# Shaping a nanobody against a BPM/SPOP BACK domain

The target is a BPM/SPOP BACK domain-containing protein from the plant order Poales, possibly represented here by just one domain. The site is a mostly helical surface near the C-terminal end of this sequence.

Target: MDDGEEAAAVMAQYLLVAADRYGMERLKKVCEDVLFRHVVVATAATSLALAEQHDCPELKDAILRFVTSPARLKAVMASDGYEHLITSFPSIATEILAMLAAQLST

Starting nanobody (VHH): QVQLQESGGGLVQAGGSLRLSCAASGTISSISVMGWYRQAPGKERELVAGIYSNGVPVYADSVKSRFTISRDNAKNTVYLQMNSLKPEDTAVYYCAAVVLDDGVTLYWGQGTQVTVSS

Computed backbone of the complex, before any changes:
């Protein structure tokens, strides 16, 4: 359950929040890059929520593509962060459902 | 295995209202999301509204504030109240269910026609 990719993503999530709160734009960009490179199923829903909350549109788009992959979608929807994502960020939940029909229509 | 039965479509003048219903049967405990997609002639099927099993509703921007989705868990039925209808809302409306078992499966109803005349 805990691996190097997950640990890197979780650390970058905390640093992203702090960087945005204190206006540290260079650190924020570094955190976005780390989150992009280390996205995994266990952290993807939380990272997506943070990207929306903290105005990281390029990171948001990258994680959306990761999450809506047919191979990963069921695991992400079962993950701990998913209920928070749909409850707090309904625009993202809408976007996932909109993409789902196009991705699963075979 | 999930079966979906839609009802409530029809012809209405612009500004009018319709209420769609979709009853689910089969292995309904596995349904994560129920909702509505629509398809106008020559266009791709698009999301209209959905409701998660925990009660959270979602809406496409084009219908936000005009449409309301709700769920009756005792009847395993979702409703789409469509108010202030516009000719642009004309489409076949499909009930859908998202099931999370070994994968992600979308089940579809047969579709119900909604026609909004000017």
């Amino acid at each position: 359950m805990d691996d190097g990719e997950e640990a890197a993503a979780v650390m970058a999530q905390y640093l992203l929040v702090a960087a945005d709160r204190y206006g540290m734009e260079r650190l924020k960009k570094v955190c976005e890059d780390v989150l992009f490179r280390h996205v995994v199923v266990a952290t993807a829903a939380t990272s997506l929520a943070l990207a929306e909350q903290h105005d990281c549109p390029e990171l948001k788009d990258a994680i959306l593509r990761f999450v809506t992959s047919p191979a990963r979608l069921k695991a992400v929807m079962a993950s701990d962060g998913y209920e928070h994502l749909i409850t707090s960020f309904p625009s993202i939940a809408t976007e996932i459902l909109a993409m789902l029909a196009a991705q699963l229509s075979t | 295995q999930v079966q979906l039965q839609e009802s409530g479509g029809g012809l209405v003048q612009a500004g009018g209202s319709l209420r769609l219903s979709c009853a689910a049967s089969g292995t309904i405990s596995s349904i994560s999301v129920m909702g509505w997609y629509r398809q106008a002639p020559g266009k791709e099927r698009e999301l209209v509204a959905g409701i998660y099993s925990n009660g959270v509703p979602v809406y496409a921007d084009s219908v936000k504030s005009r449409f309301t989705i709700s769920r009756d868990n005792a009847k395993n039925t979702v409703y789409l109240q469509m108010n202030s209808l516009k000719p642009e809302d004309t489409a076949v409306y499909y009930c859908a269910a998202v099931v999370l078992d070994d994968g992600v499966t979308l089940y579809w109803g047969q579709g119900t026609q909604v026609t909004v005349s000017s």

Numbering runs sequentially along each chain, without an antibody scheme, and every mutation is in the binder. All structures and binding effects here are computed, and none has been tested experimentally.

## 1. p.Tyr59Asn and p.Val104Met

Binder Tyr59, in CDR2, grazes target Thr94, while CDR3's Val104 packs against target Leu73, Lys74, Leu100 and Leu104. Relative to the starting design, the pair makes the predicted interaction much weaker. No reliable pose emerges. Methionine may be too long for valine's niche, but either mutation could be responsible.

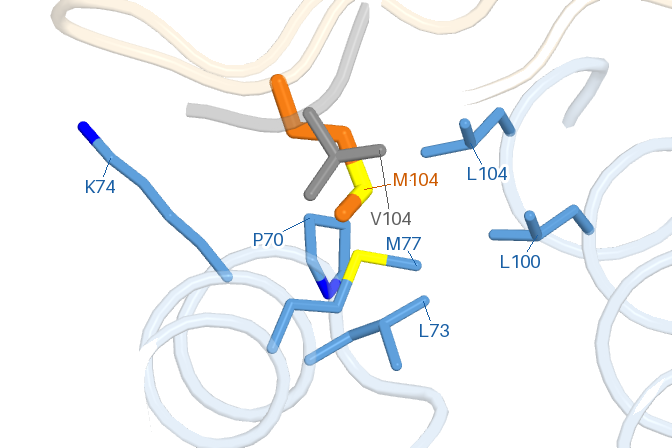
Binder p.Val104Met near target Leu73, Lys74, Leu100 and Leu104, with the old side chain gray, the new one orange and target residues blue. The close-ups each come from a single predicted structure, whose polar contacts are dashed; the discussion ignores those that don't recur across predictions.

## 2. p.Val58Thr

Binder Val58, in CDR2, lightly touches target Pro90, Ala93, Thr94 and Leu97. With threonine, predicted affinity decreases relative to the best design so far, and the pose is uncertain. Threonine keeps valine's shape but swaps a methyl for a hydroxyl, which probably suits this largely nonpolar patch poorly.

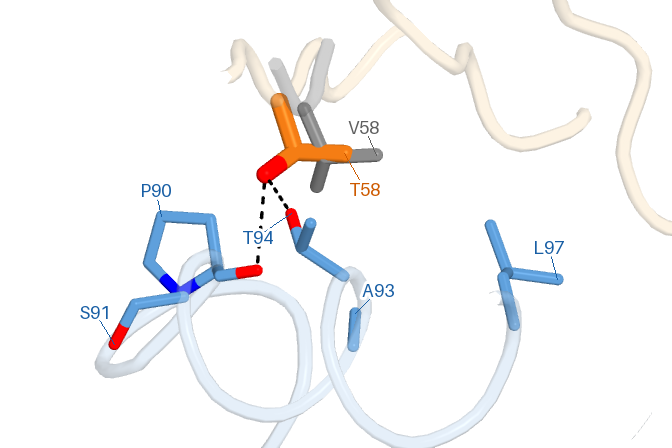
Binder p.Val58Thr beside target Pro90, Ala93, Thr94 and Leu97.

## 3. p.Val58Leu

Leucine now replaces the same valine at the edge of target Ala93 and Leu97. The predicted effect on target engagement is a large reduction, with no dependable pose. Leucine is nonpolar but longer, so this position seems to care about shape as well as polarity.

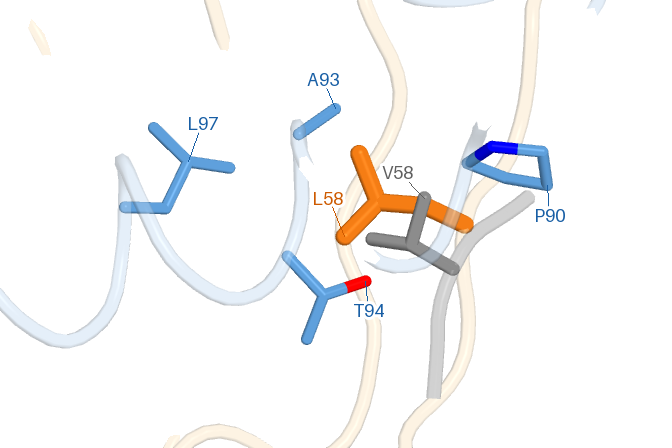
Binder p.Val58Leu with target Pro90, Ala93, Thr94 and Leu97.

## 4. p.Leu106Arg

Binder Leu106, in CDR3, rests on target Leu100 and Ala101. Carrying arginine, the binder is impaired in predicted binding and cannot be placed confidently. A charge pressed against these nonpolar residues would likely lose water without gaining a partner.

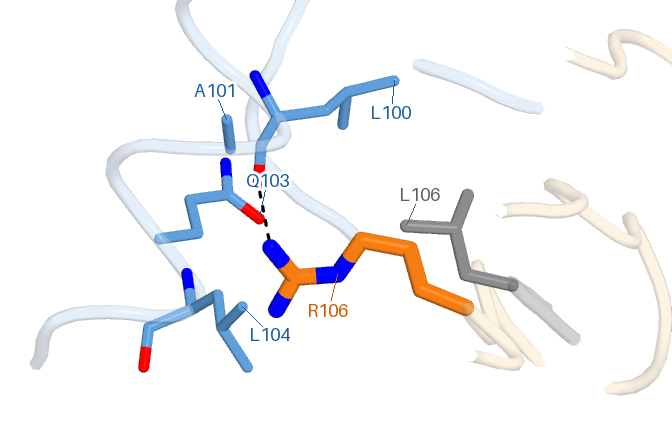
Binder p.Leu106Arg near target Leu100, Ala101 and Leu104.

## 5. p.Leu100Trp

The binder's own Leu100, in CDR3, contacts target Met77. Tryptophan makes the modeled interaction weaker than in the best design so far. The pose is unresolved, though the broad, rigid indole may simply be too bulky here.

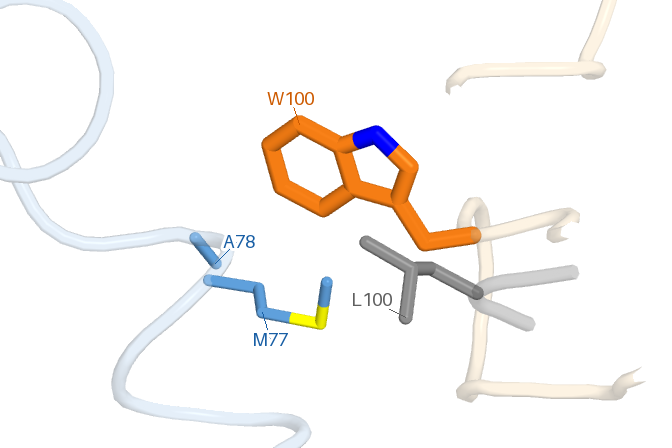
Binder p.Leu100Trp beside target Met77 and Ala78.

## 6. p.Tyr52Phe and p.Val56Ile

In CDR2, binder Tyr52 hydrogen-bonds to target Tyr82 and packs against it, Ile86, Ala93 and Leu97; binder Val56 also meets target Ile86. Predicted affinity falls sharply, and no convincing pose remains. Losing the tyrosine hydroxyl is a plausible cause, but crowding by isoleucine cannot be excluded.

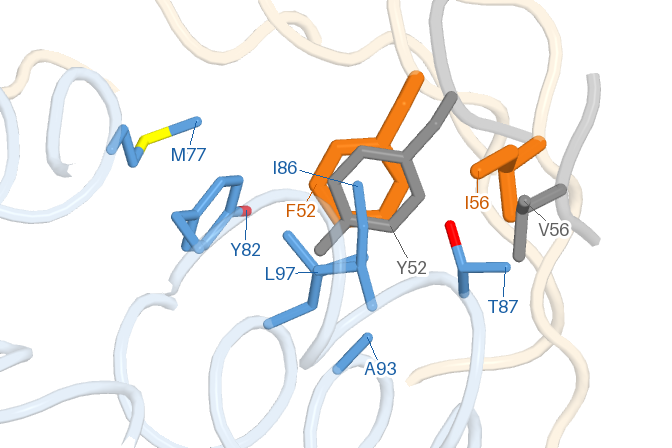
Binder p.Tyr52Phe and p.Val56Ile among target Tyr82, Ile86, Ala93 and Leu97.

## 7. p.Tyr52Arg

Here binder Tyr52 alone changes, giving up the ring that lies against target Tyr82, Ile86, Ala93 and Leu97. Predicted engagement is greatly reduced, without a trustworthy pose. Arginine can donate hydrogen bonds, but its flexible, charged side chain is probably a poor substitute in this hydrophobic setting.

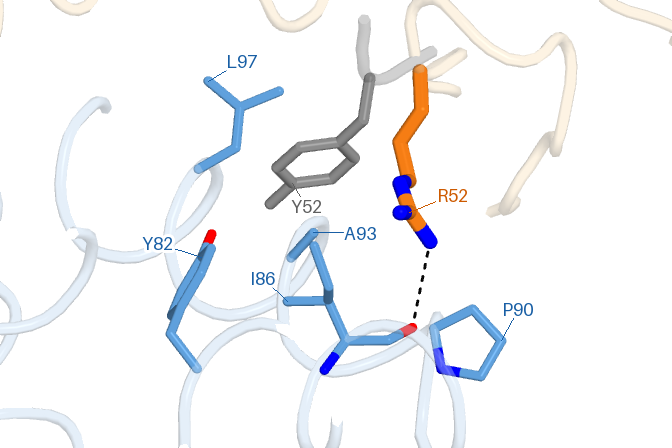
Binder p.Tyr52Arg facing target Tyr82, Ile86, Ala93 and Leu97.

## 8. p.Leu100Val

This mutation shortens the binder leucine that meets target Met77. Carrying valine, the binder is essentially unchanged in predicted binding, so leucine stays.

Valine packs on target Lys74 and Met77. Binder Tyr52 leaves target Tyr82 to hydrogen-bond with the Ala93 backbone, binder Asn54 bonds to target Thr87, and binder Val104 loses target Leu100. A smaller aliphatic side chain appears sufficient.

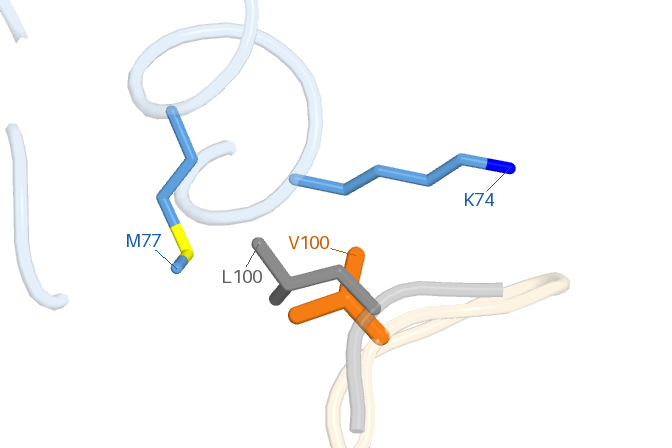
Binder p.Leu100Val beside target Lys74 and Met77.

## 9. p.Pro57Ile

Binder Pro57, in CDR2, has no consistent contact with the target. Isoleucine makes the predicted interaction stronger, and this becomes the best design so far.

The new residue makes no lasting contact either. Binder Tyr52 switches its hydrogen bond from target Tyr82 to the Ala93 backbone, while binder Val104 and Leu106 lose target Leu100. These shifts do not explain the gain; removing proline's backbone constraint may let CDR2 settle differently.

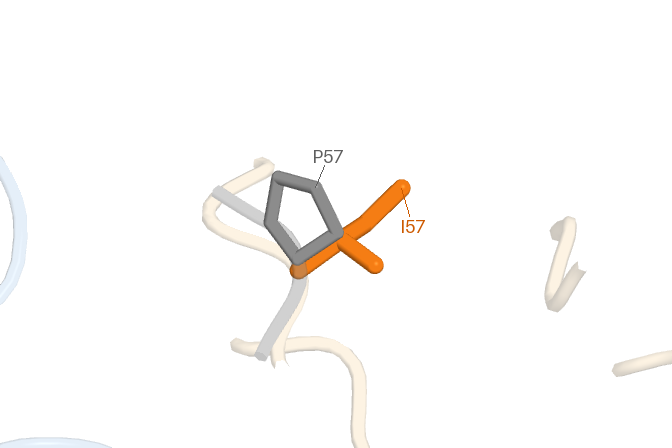
Binder p.Pro57Ile, with no target residue close enough to draw.

## 10. p.Tyr52Ile and p.Asp101Lys

Binder Tyr52 now packs on target Ile86, Ala93 and Leu97 and bonds to the Ala93 backbone. In CDR3, binder Asp101 hydrogen-bonds through its backbone to target Lys74. With both replaced, predicted affinity drops steeply and the pose becomes unreliable. Isoleucine lacks tyrosine's ring and hydroxyl, and the new lysine might repel target Lys74; their effects cannot be separated.

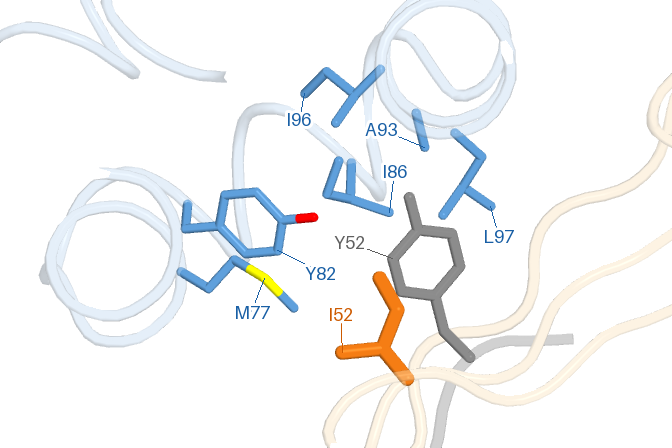
Binder p.Tyr52Ile among target Tyr82, Ile86, Ala93 and Leu97.

## 11. p.Tyr52Val and p.Val98Leu

Binder Tyr52 holds its place at target Ala93, and CDR3's Val98 packs on target Leu100. The pair's predicted effect on engagement is strongly negative, leaving no credible pose. Valine probably cannot fill tyrosine's space, and this design says little about the leucine by itself.

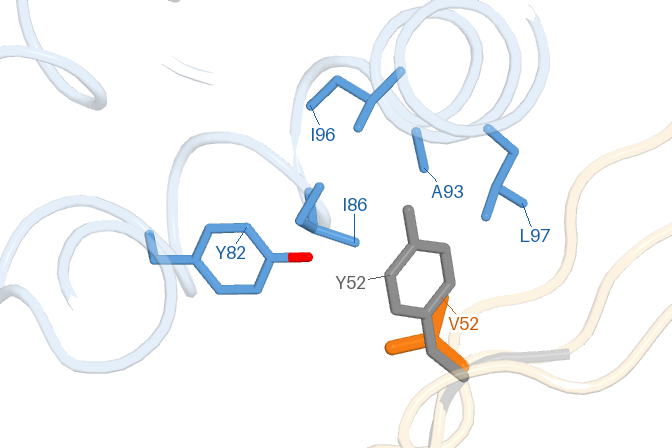
Binder p.Tyr52Val near target Ile86, Ala93 and Leu97.

## 12. p.Val33Ile

Binder Val33, in CDR1, sits against target Leu97. Carrying isoleucine, the binder is improved in predicted binding, and the mutation joins p.Pro57Ile in the best design so far.

Isoleucine keeps the Leu97 contact, and binder Asn54 gains a hydrogen bond to target Thr87. Binder Val56 and Val98 loosen from target Ile86 and Leu100, respectively. The extra carbon may fill the hydrophobic space more snugly.

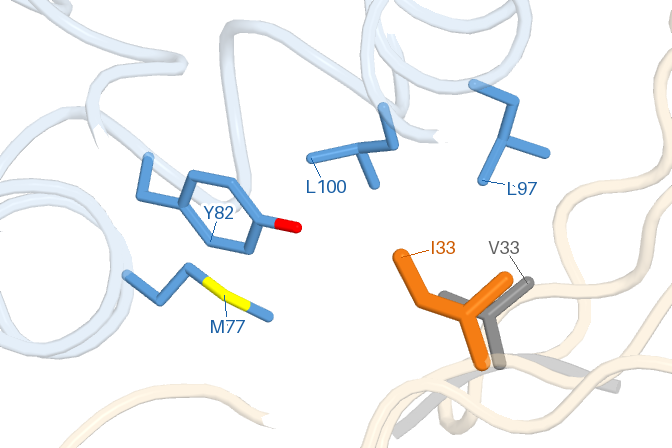
Binder p.Val33Ile with target Met77, Tyr82, Leu97 and Leu100.

## 13. p.Tyr59Phe and p.Val98Leu

Binder Tyr59 only brushes target Thr94, and binder Val98 now just grazes target Leu100. Together, the mutations make the modeled interaction stronger, and both are carried forward.

Phenylalanine remains peripheral, whereas leucine reaches target Leu73 and Met77, and binder Leu106 regains target Leu100. Leucine's added reach is a reasonable explanation, although neither mutation is isolated. Its presence here also points toward p.Tyr52Val as the problem in design 11.

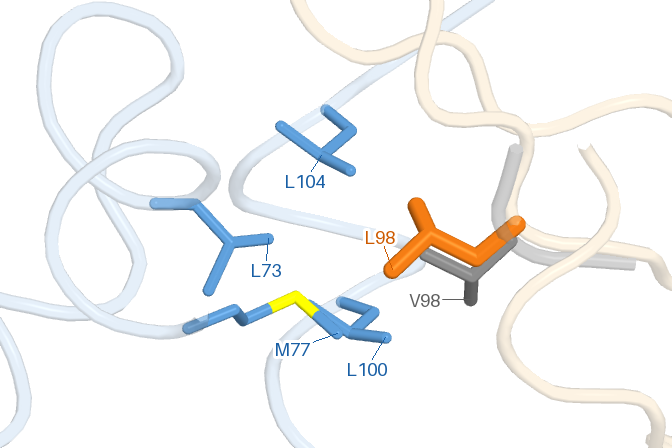
Binder p.Val98Leu among target Leu73, Met77, Leu100 and Leu104.

## 14. p.Tyr52Glu and p.Leu106Met

Binder Tyr52 still lies against target Ile86, Ala93 and Leu97, while binder Leu106 contacts target Leu100 and Leu104. Predicted affinity is far below that of the best design so far, with no well-defined pose. Burying glutamate's charge is probably costly, though methionine may contribute.

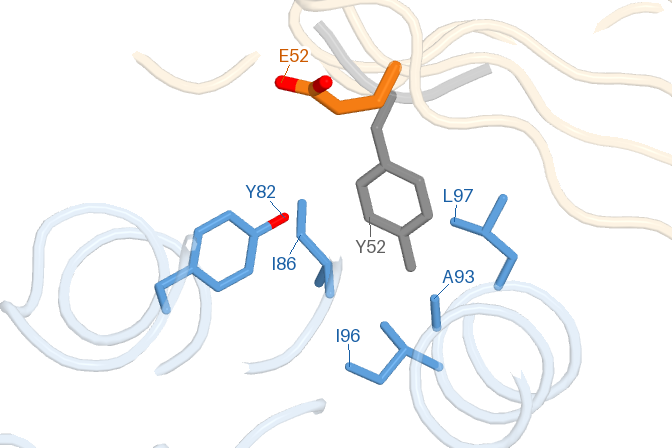
Binder p.Tyr52Glu, laid onto the earlier design's pose, near target Ile86, Ala93 and Leu97.

## 15. p.Leu100Tyr

Binder Leu100 continues to rest on target Met77. With tyrosine, predicted engagement is reduced. The ring keeps that contact and adds none, so the contacts offer no clear explanation. Taken with tryptophan and valine, the result suggests a preference for modest aliphatic side chains over aromatics.

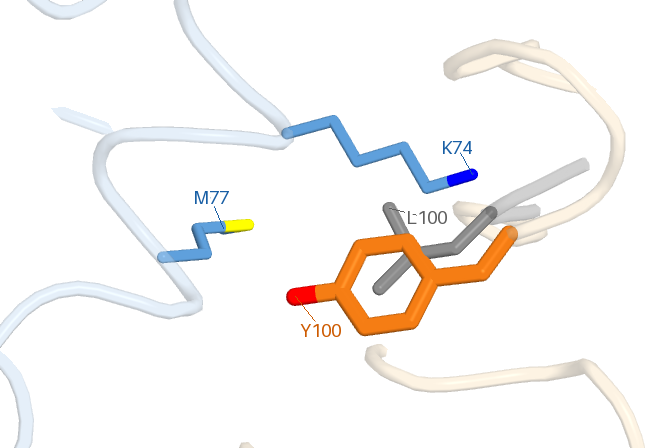
Binder p.Leu100Tyr beside target Lys74 and Met77.

## 16. p.Tyr52Trp and p.Val58Thr

Binder Tyr52 bonds to the backbone of target Ala93, and binder Val58 now packs against target Ala93, Thr94 and Leu97. Carrying both mutations, the binder is severely impaired in predicted binding.

Tryptophan preserves tyrosine's packing but not its hydrogen bond, and threonine loses target Leu97. Binder Asn54 also releases target Thr87, and binder Leu106 releases target Leu100. Threonine was unfavorable alone in design 2, so tryptophan cannot take all the blame.

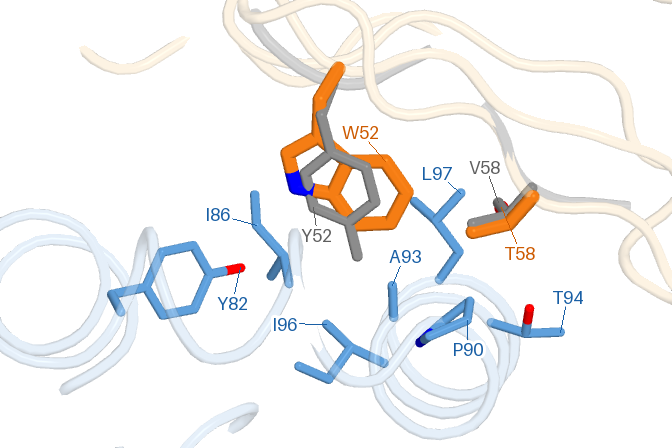
Binder p.Tyr52Trp and p.Val58Thr facing target Ile86, Ala93, Thr94 and Leu97.

## 17. p.Gly50His

Binder Gly50, in CDR2, makes only glancing contact with target Leu97. Histidine makes the predicted interaction much weaker, and the models give no firm placement. Glycine's lack of a side chain probably leaves room that target Leu97 needs.

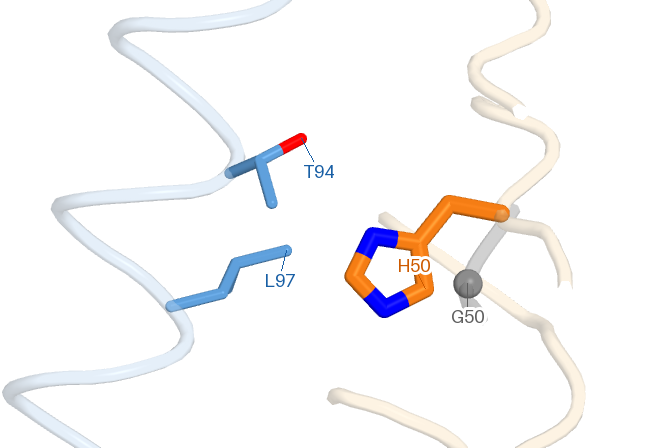
Binder p.Gly50His near target Thr94 and Leu97.

## 18. p.Tyr52Leu

Leucine alone replaces the binder tyrosine that meets target Ile86, Ala93 and Leu97. Predicted affinity decreases greatly, and the pose is in doubt. Hydrophobicity is apparently not enough: every substitution tried here is consistent with a need for both tyrosine's ring shape and its hydroxyl.

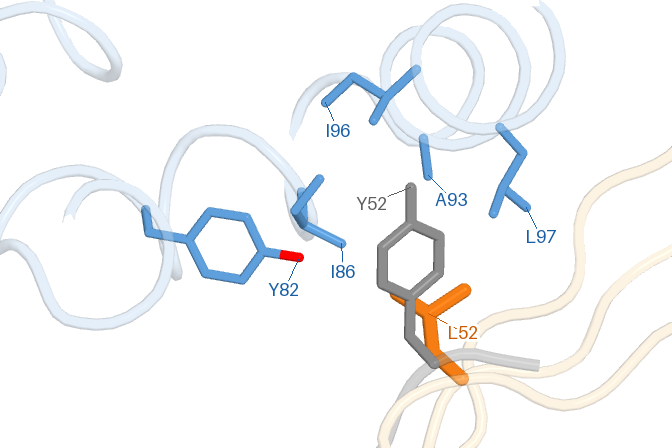
Binder p.Tyr52Leu among target Tyr82, Ile86, Ala93 and Leu97.

## 19. p.Asn54Trp

Binder Asn54, in CDR2, hydrogen-bonds to target Thr87. The predicted effect of tryptophan is reduced engagement.

It trades that bond for packing on target Met77 and Tyr82. Binder Tyr52 moves from target Ala93 toward those same residues, binder Val56 gains target Thr87, and framework Leu47 loses target Ala98. The bulky ring seems to displace CDR2, at a cost the new contacts do not repay.

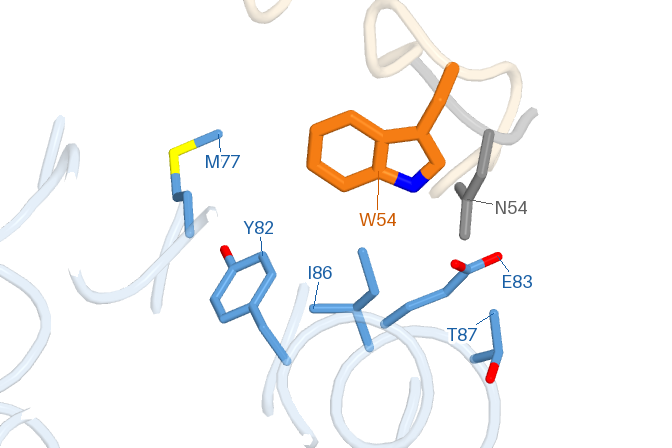
Binder p.Asn54Trp near target Met77, Tyr82, Glu83 and Thr87.

## The resulting nanobody

The best overall is design 13, carrying p.Val33Ile, p.Pro57Ile, p.Tyr59Phe and p.Val98Leu. Its interface is modeled with confidence, and its predicted binding is far better than at the start.

Final sequence: QVQLQESGGGLVQAGGSLRLSCAASGTISSISIMGWYRQAPGKERELVAGIYSNGVIVFADSVKSRFTISRDNAKNTVYLQMNSLKPEDTAVYYCAALVLDDGVTLYWGQGTQVTVSS

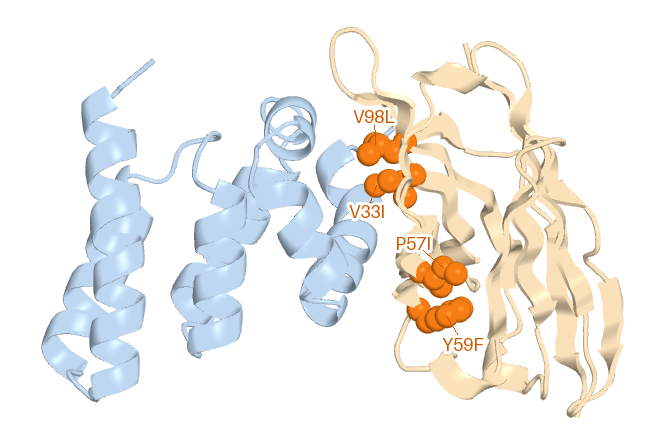
The final complex, with the target pale blue, the binder pale orange and side chains that differ from the start as orange spheres.

## What this target asks of a binder

The predictions favor close nonpolar packing around target Leu97, supplied by binder Ile33, Leu47, Tyr52 and Val58, with Gly50 leaving room. Tyrosine at binder position 52 also bonds to the target's Ala93 backbone, and a small polar Asn54 reaches target Thr87. Framework Tyr37 bonds to the target's Leu97 backbone and, with Trp108, covers target Ala101, though neither was varied.

In CDR3, the models favor aliphatic residues: binder Leu98 against target Leu73 and Met77, leucine or valine at 100 against target Met77, Val104 against target Pro70, Leu73, Lys74 and Leu104, and Leu106 against target Leu100 and Leu104. Away from the contacts, they prefer isoleucine to proline at binder position 57.

In the binder, the predictions argue against replacing Tyr52, adding bulk at 50 or 54, making 58 longer or more polar, putting large aromatics at 100, or placing arginine at 106.